Engineer: The target is a phage gp6-like head-tail connector protein. The site is a mostly helical surface where phenylalanines lie among arginines and lysines.

The target sequence is: MPSVTADQIRKRLGLTAADISDEDVLAFRDEAAAWLSEEIDKTLNAEDCTEAEANAIRNLAAIYCYCKVSGGSAVGLDFSVGDLRVSPNAGKQLEFLKGQVERFIARHKRFGIIFSEAP

The starting minibinder, 81 residues long, is: MSEKEKKRRKEFKKALKKAEKRAEKIKKKIKSIDDLIELEKNEDKNKPPEVEAFVGDIEEAMEIELVIDSVMQEYYEKINS

Folding the sequences together gives this model.
């Protein structure tokens, strides 16, 4: 079962250890996992999860980290980027990562309905 | 194992193989992050054809969909390294 690491999260948006510490990244990872757990009604463990779950946590945590480093904020997929320019291509990168997280949530909601509707 | 389980495993492998073939075609078409965003918007992300015909469980359905997502993620990681 995969484990989501701080390096994996930083690489998603071109952050370095100088931008944000391991401790802060992992705190955001756990926050992302908790938020996703509530959205899909399943407890996610970032240190022991499926590949699909790890990807969703990684992408959302990366958004959280980028918002913090840039001077913005995030709660789930409601985020705002700050004024500090960390990456010139961040807008498109964030759009893609947000969409990936949205698809993960939508799949769980749709598949949950399909597989749970049988008596 | 039962014949029912053998049939289910065969259908899962068939769906997975279809997803891998489509993923290979997608991989060759991706040239920029704009292509990734367009793929994301235009894919039927909730009902990929490989999953729609599949008779299995949610974890197997998610694994099939992950094949396509992995191609996009691998490209994304490459351009950000």
């Amino acid at each position: 079962m995969p484990s989501v690491t701080a390096d994996q999260i930083r690489k998603r948006l071109g952050l370095t250890a100088a931008d944000i510490s391991d401790e802060d990244v992992l705190a955001f990872r756990d926050e992302a996992a908790a938020w996703l757990s509530e959205e899909i009604d399943k407890t996610l463990n970032a240190e022991d999860c499926t590949e699909a779950e790890a990807n969703a946590i990684r992408n959302l945590a990366a958004i959280y980290c980028y918002c913090k480093v840039s001077g913005g904020s995030a709660v789930g997929l409601d985020f705002s980027v700050g004024d500090l320019r960390v990456s010139p291509n961040a807008g498109k990168q964030l759009e893609f990562l947000k969409g990936q997280v949205e698809r993960f949530i939508a799949r769980h909601k749709r598949f949950g309905i399909i597989f749970s509707e049988a008596p | 194992m039962s014949e029912k389980e053998k049939k289910r495993r065969k259908e899962f492998k068939k769906a997975l193989k279809k997803a891998e073939k489509r993923a290979e075609k997608i991989k060759k078409k991706i040239k920029s992050i704009d292509d990734l965003i367009e793929l994301e918007k235009n894919e039927d992300k909730n009902k990929p054809p490989e999953v729609e015909a599949f008779v299995g469980d949610i974890e197997e359905a998610m694994e099939i969909e992950l094949v396509i997502d992995s191609v996009m993620q691998e490209y994304y990681e490459k351009i950000n390294s």

Analyst: The structures and outcomes here are computed predictions about the interface, not measurements. Each variant is compared with the working design, the best binder so far.

Engineer: What does Leu36→Val + Glu65→Tyr do to the binder?

Analyst: It is predicted to be strongly deleterious, leaving no reliable binding pose. Leu36, in helix 2, originally rests on target Phe96. Glu65, in helix 4, forms salt bridges with target Arg107 and Arg110. Uncharged tyrosine cannot replace those, though either substitution could be responsible.

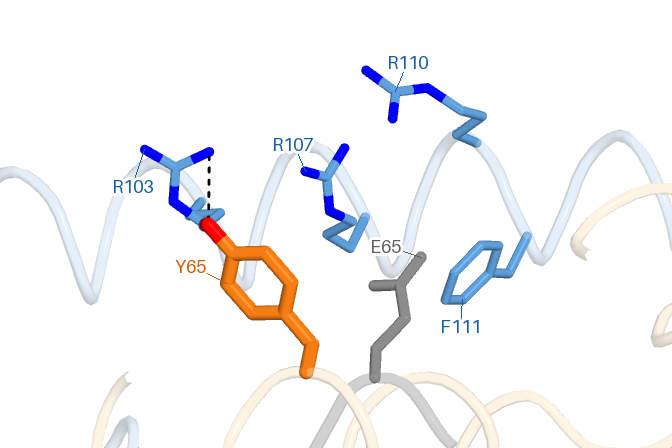
Glu65→Tyr is shown near target Arg107 and Arg110, with the old side chain gray, the new orange and target residues blue. The close-ups each come from a single predicted structure, whose polar contacts are dashed; the discussion ignores those that don't recur across predictions.

Engineer: What about Glu40→Gln + Phe54→Tyr?

Analyst: This is predicted to boost binding and becomes the working design. In helix 2, Gln40 keeps glutamate's hydrogen bonds to target Gln100 and adds packing against target Arg103, which also gains a salt bridge with binder Asp44. Loop position 54 has no lasting contact either way, so Gln40 is the likelier contributor.

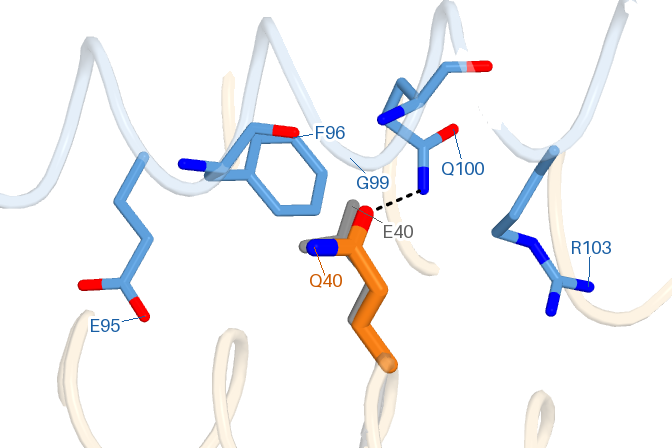
Glu40→Gln is shown with target Phe96, Gln100 and Arg103.

Engineer: And Ser70→Thr + Met72→Leu + Tyr76→Ile, all in helix 4?

Analyst: The design is predicted to bind better, and all three carry forward. Position 70 makes no steady contact, and Leu72 lies against target Phe96 as methionine did. Ile76 keeps only Phe96, giving up tyrosine's contacts with target Arg12, Gln93 and Leu97. Binder Glu43 gains a salt bridge to target Arg103, but the contacts don't clearly explain the improvement.

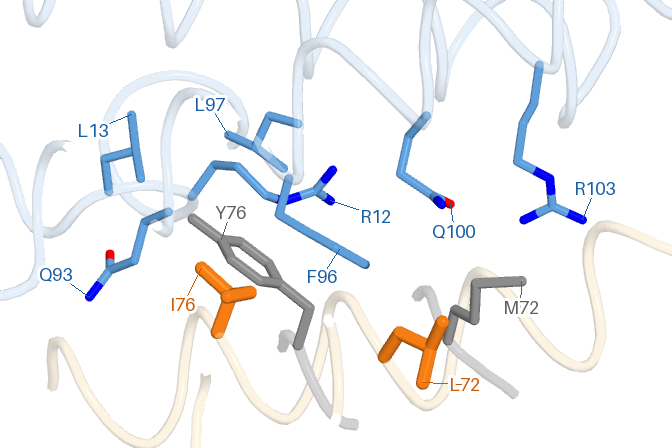
Tyr76→Ile and Met72→Leu appear beside target Arg12, Gln93 and Phe96.

Engineer: How does Leu36→Arg + Asp57→Glu + Leu66→Val fare?

Analyst: It is predicted to bind far worse, with no dependable pose. Arginine puts a charge where leucine meets target Phe96, and valine shortens a helix 4 side chain that touches target Glu51 and Asn55. Either could disrupt packing, whereas Asp57, in a loop, has no stable contact to lose.

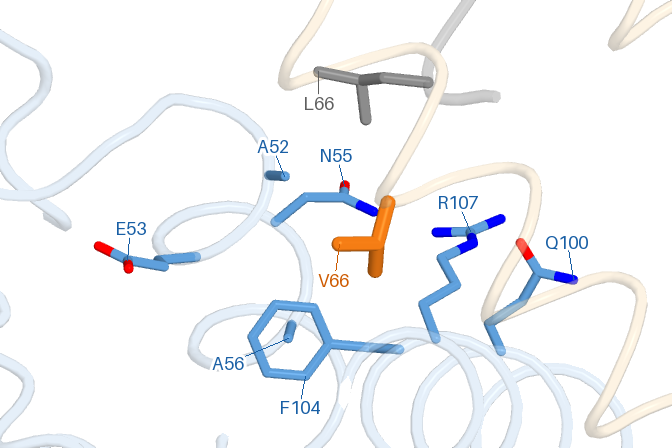
Leu66→Val is overlaid on the earlier pose near target Ala52 and Asn55.

Engineer: What happens with Asp34→Glu + Gln40→Asp + Ile58→Val?

Analyst: Predicted binding diminishes sharply, and the binder's placement becomes uncertain. Asp34 normally pairs with target Lys92, Gln40 hydrogen-bonds to the backbone of target Phe96, and Ile58 touches target His108 and Phe111. Changing three side-chain lengths may upset that fit.

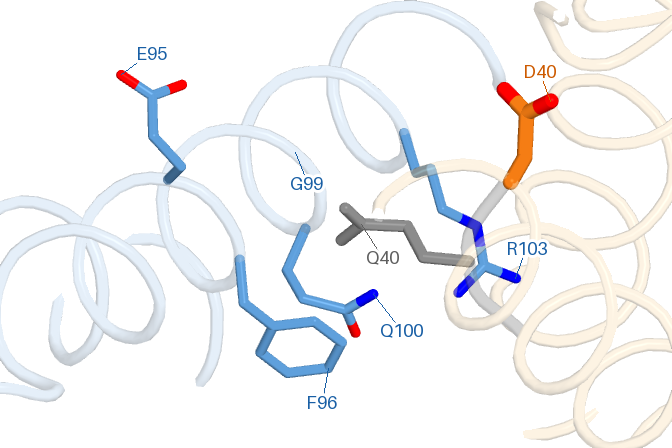
Gln40→Asp is overlaid on the earlier pose beside target Phe96 and Gly99.

Engineer: And Glu65→Tyr + Asn80→Leu?

Analyst: The pair is predicted to be highly deleterious, and no convincing complex emerges. Leucine cannot make Asn80's side-chain hydrogen bond to target Gln93. Tyrosine again removes the charge facing target Arg107 and Arg110, which casts suspicion on position 65 without isolating it.

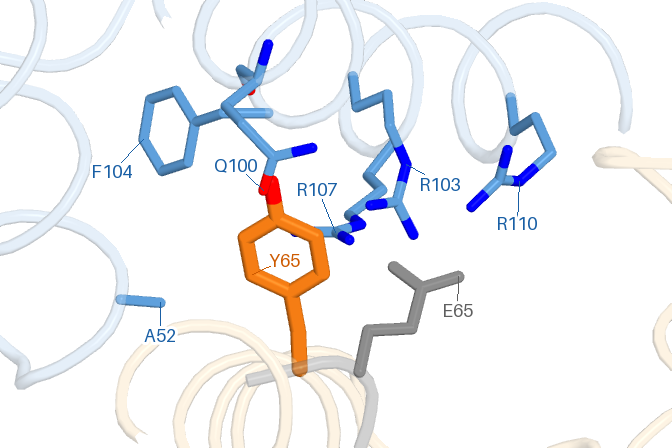
Glu65→Tyr is placed on the earlier pose near target Arg107 and Arg110.

Engineer: What about Asp44→Trp + Glu77→Lys?

Analyst: Much worse binding is predicted. Trp44 packs against target Glu102 and Arg103, where aspartate only grazed Arg103. However, Lys77 in helix 4 loses glutamate's salt bridge to target Arg12 and scarcely reaches target Lys11. Reversing the charge beside two basic residues probably outweighs the added packing.

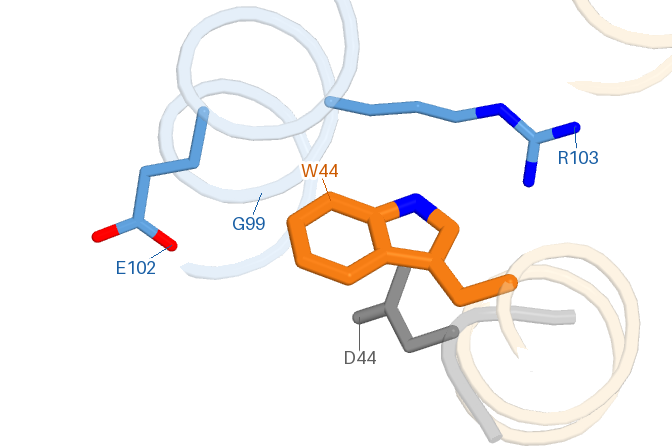
Asp44→Trp is shown with target Glu102 and Arg103.

Engineer: How about Leu36→Val + Gln40→Phe + Asn80→Val?

Analyst: These are predicted to diminish binding. Val36 still touches target Phe96, and positions 40 and 80 pack more widely, but their hydrogen bonds to the target's Phe96 backbone and Gln93 disappear. Extra nonpolar contact may not repay those losses.

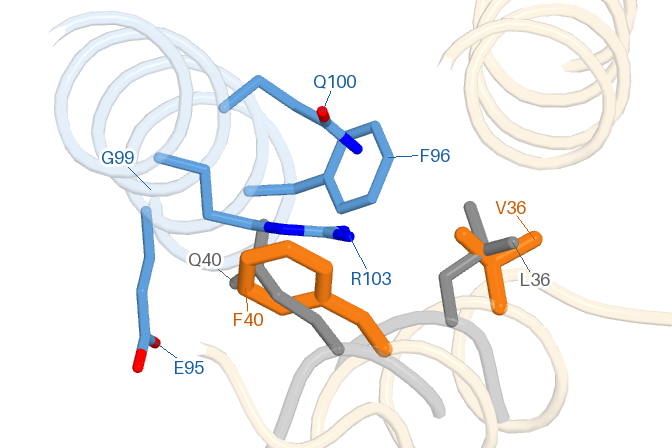
Gln40→Phe and Leu36→Val appear beside target Phe96, Gln100 and Arg103.

Engineer: What does Gln40→Met + Glu65→Lys do?

Analyst: It is predicted to be severely deleterious, with no trustworthy pose. Methionine cannot donate Gln40's hydrogen bond, and Lys65 would face target Arg107 and Arg110, plausibly turning attraction into repulsion.

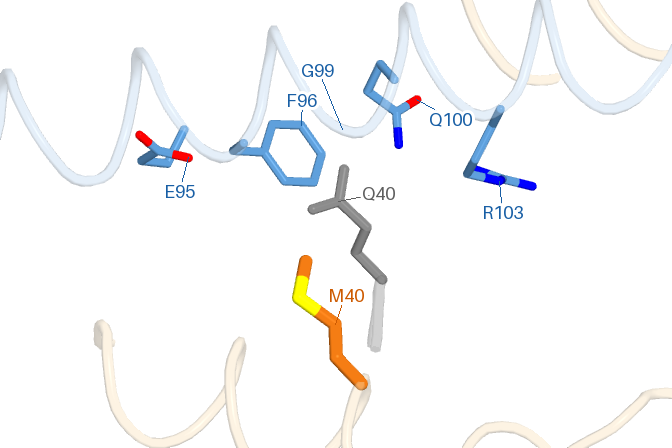
Gln40→Met is overlaid on the earlier pose near target Phe96 and Gly99.

Engineer: And Ile76→Met + Ile79→Phe?

Analyst: This pair is predicted to be beneficial and joins the working design. Where isoleucine touched only target Phe96, Met76 also reaches Arg12, Gln93 and Leu97, and its backbone hydrogen-bonds to Gln93. A long, flexible chain seems to suit this patch, although the original tyrosine reached it too. At the end of helix 4, Phe79 replaces a glancing contact with target Gln93 with a backbone hydrogen bond to target Asn89.

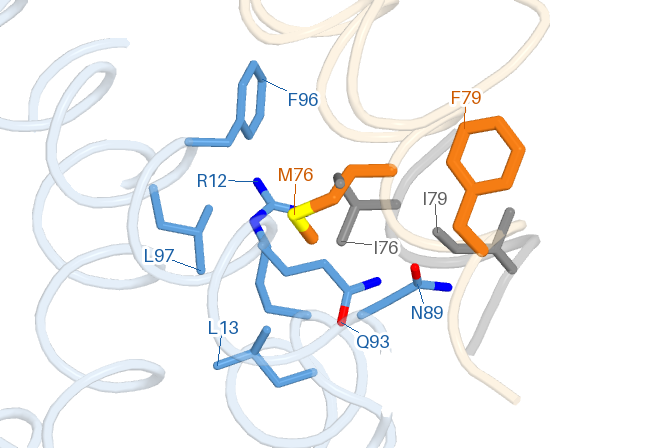
Ile76→Met and Ile79→Phe are shown with target Arg12, Asn89, Gln93 and Phe96.

Engineer: What about Asp57→His + Leu66→Ser?

Analyst: Binding is predicted to diminish greatly, and no clear pose remains. Asp57 only brushes target Phe115, while Leu66 packs against target Glu51 and Asn55. Small, polar serine probably cannot fill that space.

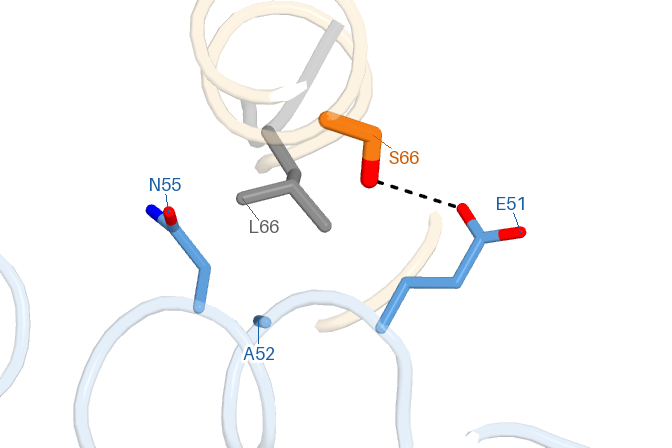
Leu66→Ser appears with target Glu51, Ala52 and Asn55.

Engineer: How does Glu43→Leu + Val55→Glu + Met76→Ile fare?

Analyst: It is predicted to bind far worse. Position 43 still just grazes target Arg103, and loop position 55 still lacks a steady partner. Ile76 loses target Arg12 and Leu97, and packing on target Phe111 and Phe115 thins elsewhere.

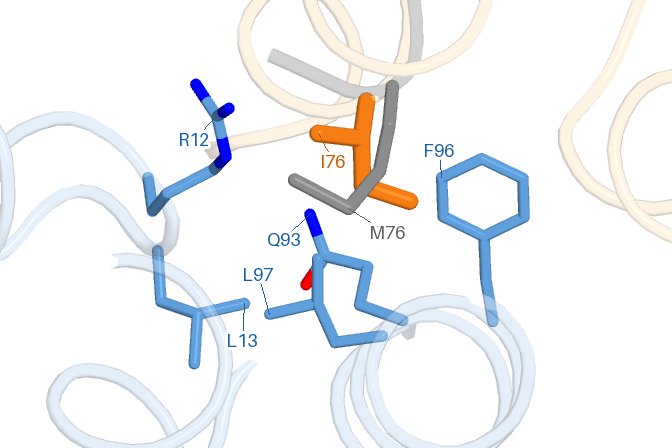
Met76→Ile is shown beside target Arg12, Phe96 and Leu97.

Engineer: And Glu43→Leu + Met76→Ile, keeping Val55?

Analyst: That is also predicted to be strongly deleterious, so the drop doesn't require Glu55. Ile76 again misses target Arg12 and Leu97, suggesting that the branched chain lacks reach. Losing Glu43's charge near target Arg103 may contribute too.

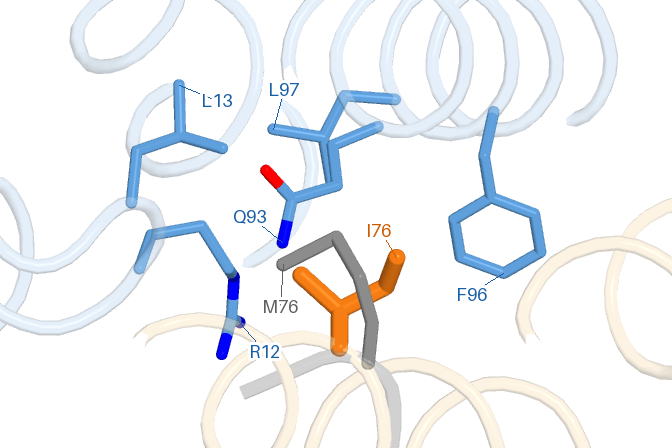
Met76→Ile appears with target Arg12, Gln93 and Leu97.

Engineer: What happens with Lys47→Tyr + Asp69→Glu?

Analyst: The design is predicted to bind worse. Tyr47, in a loop, gains packing on target Arg110, Phe111 and Ile114. In helix 4, Asp69 bridges target Arg103 and Arg107, but Glu69 keeps only Arg107, and binder Gln73 loses hydrogen bonds to target Arg12 and Gln100. The longer acid may fit this network poorly despite its identical charge.

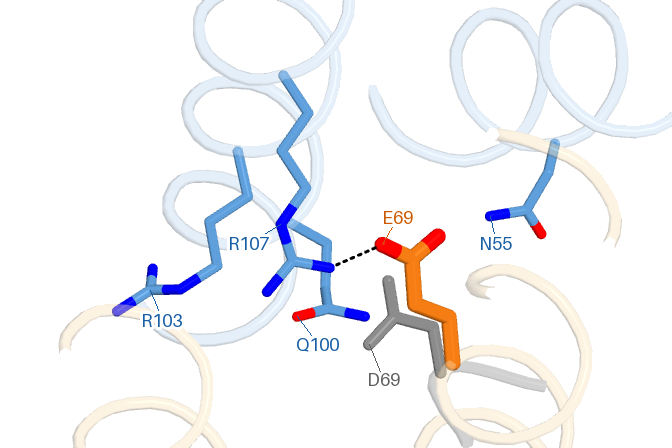
Asp69→Glu is shown with target Gln100, Arg103 and Arg107.

Engineer: How about Ala61→Trp + Glu77→Trp?

Analyst: They are predicted to diminish binding substantially. In helix 4, Ala61 touches target Phe111 and Phe115, whereas tryptophan keeps only Phe111, perhaps for lack of room. Trp77 lies against target Arg12 without the salt bridge, and binder Glu65 loses its bridge to target Arg110.

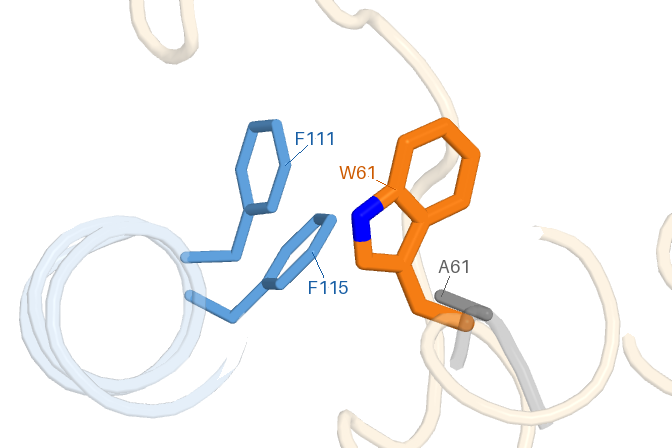
Ala61→Trp appears beside target Phe111 and Phe115.

Engineer: And Glu65→Arg + Asp69→Glu + Leu72→Ile?

Analyst: The prediction is strongly deleterious, with no settled pose. Arg65 would confront target Arg107 and Arg110, Glu69 lengthens the neighboring acid, and Ile72 reshapes a side chain resting on target Phe96. Charge repulsion is a plausible cause, though the effects can't be separated.

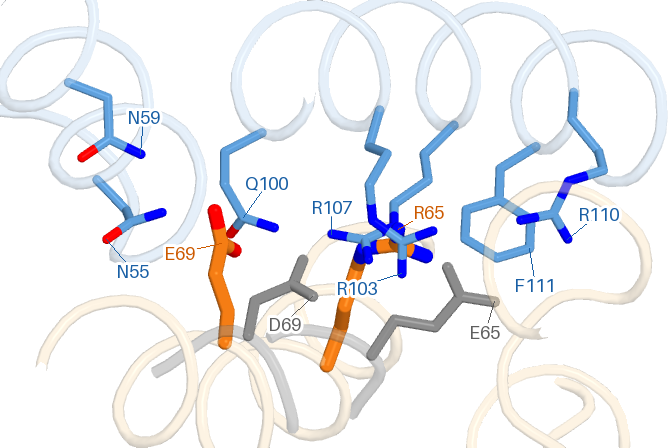
Glu65→Arg and Asp69→Glu are overlaid on the earlier pose near target Arg103, Arg107 and Arg110.

Engineer: Which design is best overall?

Analyst: The one carrying Glu40→Gln + Phe54→Tyr + Ser70→Thr + Met72→Leu + Tyr76→Met + Ile79→Phe. It is predicted to bind far better than the start, with a confidently modelled interface.

Its sequence is: MSEKEKKRRKEFKKALKKAEKRAEKIKKKIKSIDDLIELQKNEDKNKPPEVEAYVGDIEEAMEIELVIDTVLQEYMEKFNS

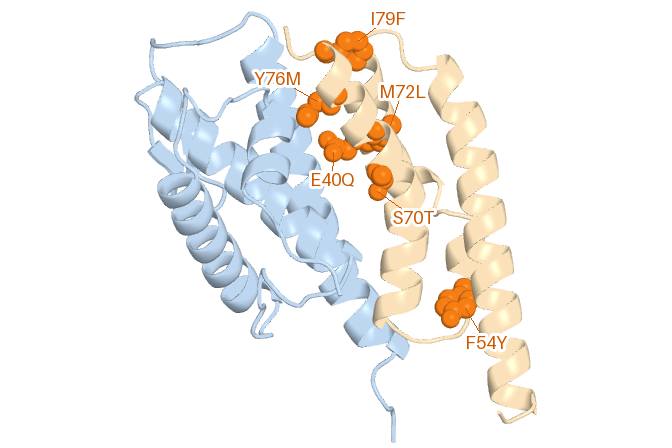
The whole complex shows the target in pale blue and the binder in pale orange, with substituted side chains as orange spheres.

Engineer: What does this target want from a binder?

Analyst: The predictions favor acids on helix 4 facing the target's arginines: Glu65 for Arg107 and Arg110, the shorter Asp69 for Arg103 and Arg107, and Glu77 for Arg12. They favor nonpolar packing, with Leu36, Leu72 and a flexible Met76 around target Phe96, Ile58 and a small Ala61 against target Phe111 and Phe115, and Leu66 against target Glu51 and Asn55. Binder Gln40 and Asn80 supply hydrogen bonds.

Because the substitutions come in groups, each preference is an inference. Still, the predictions argue against removing or reversing those charges, shortening positions 66 or 76, or trading polar bonds for bulk.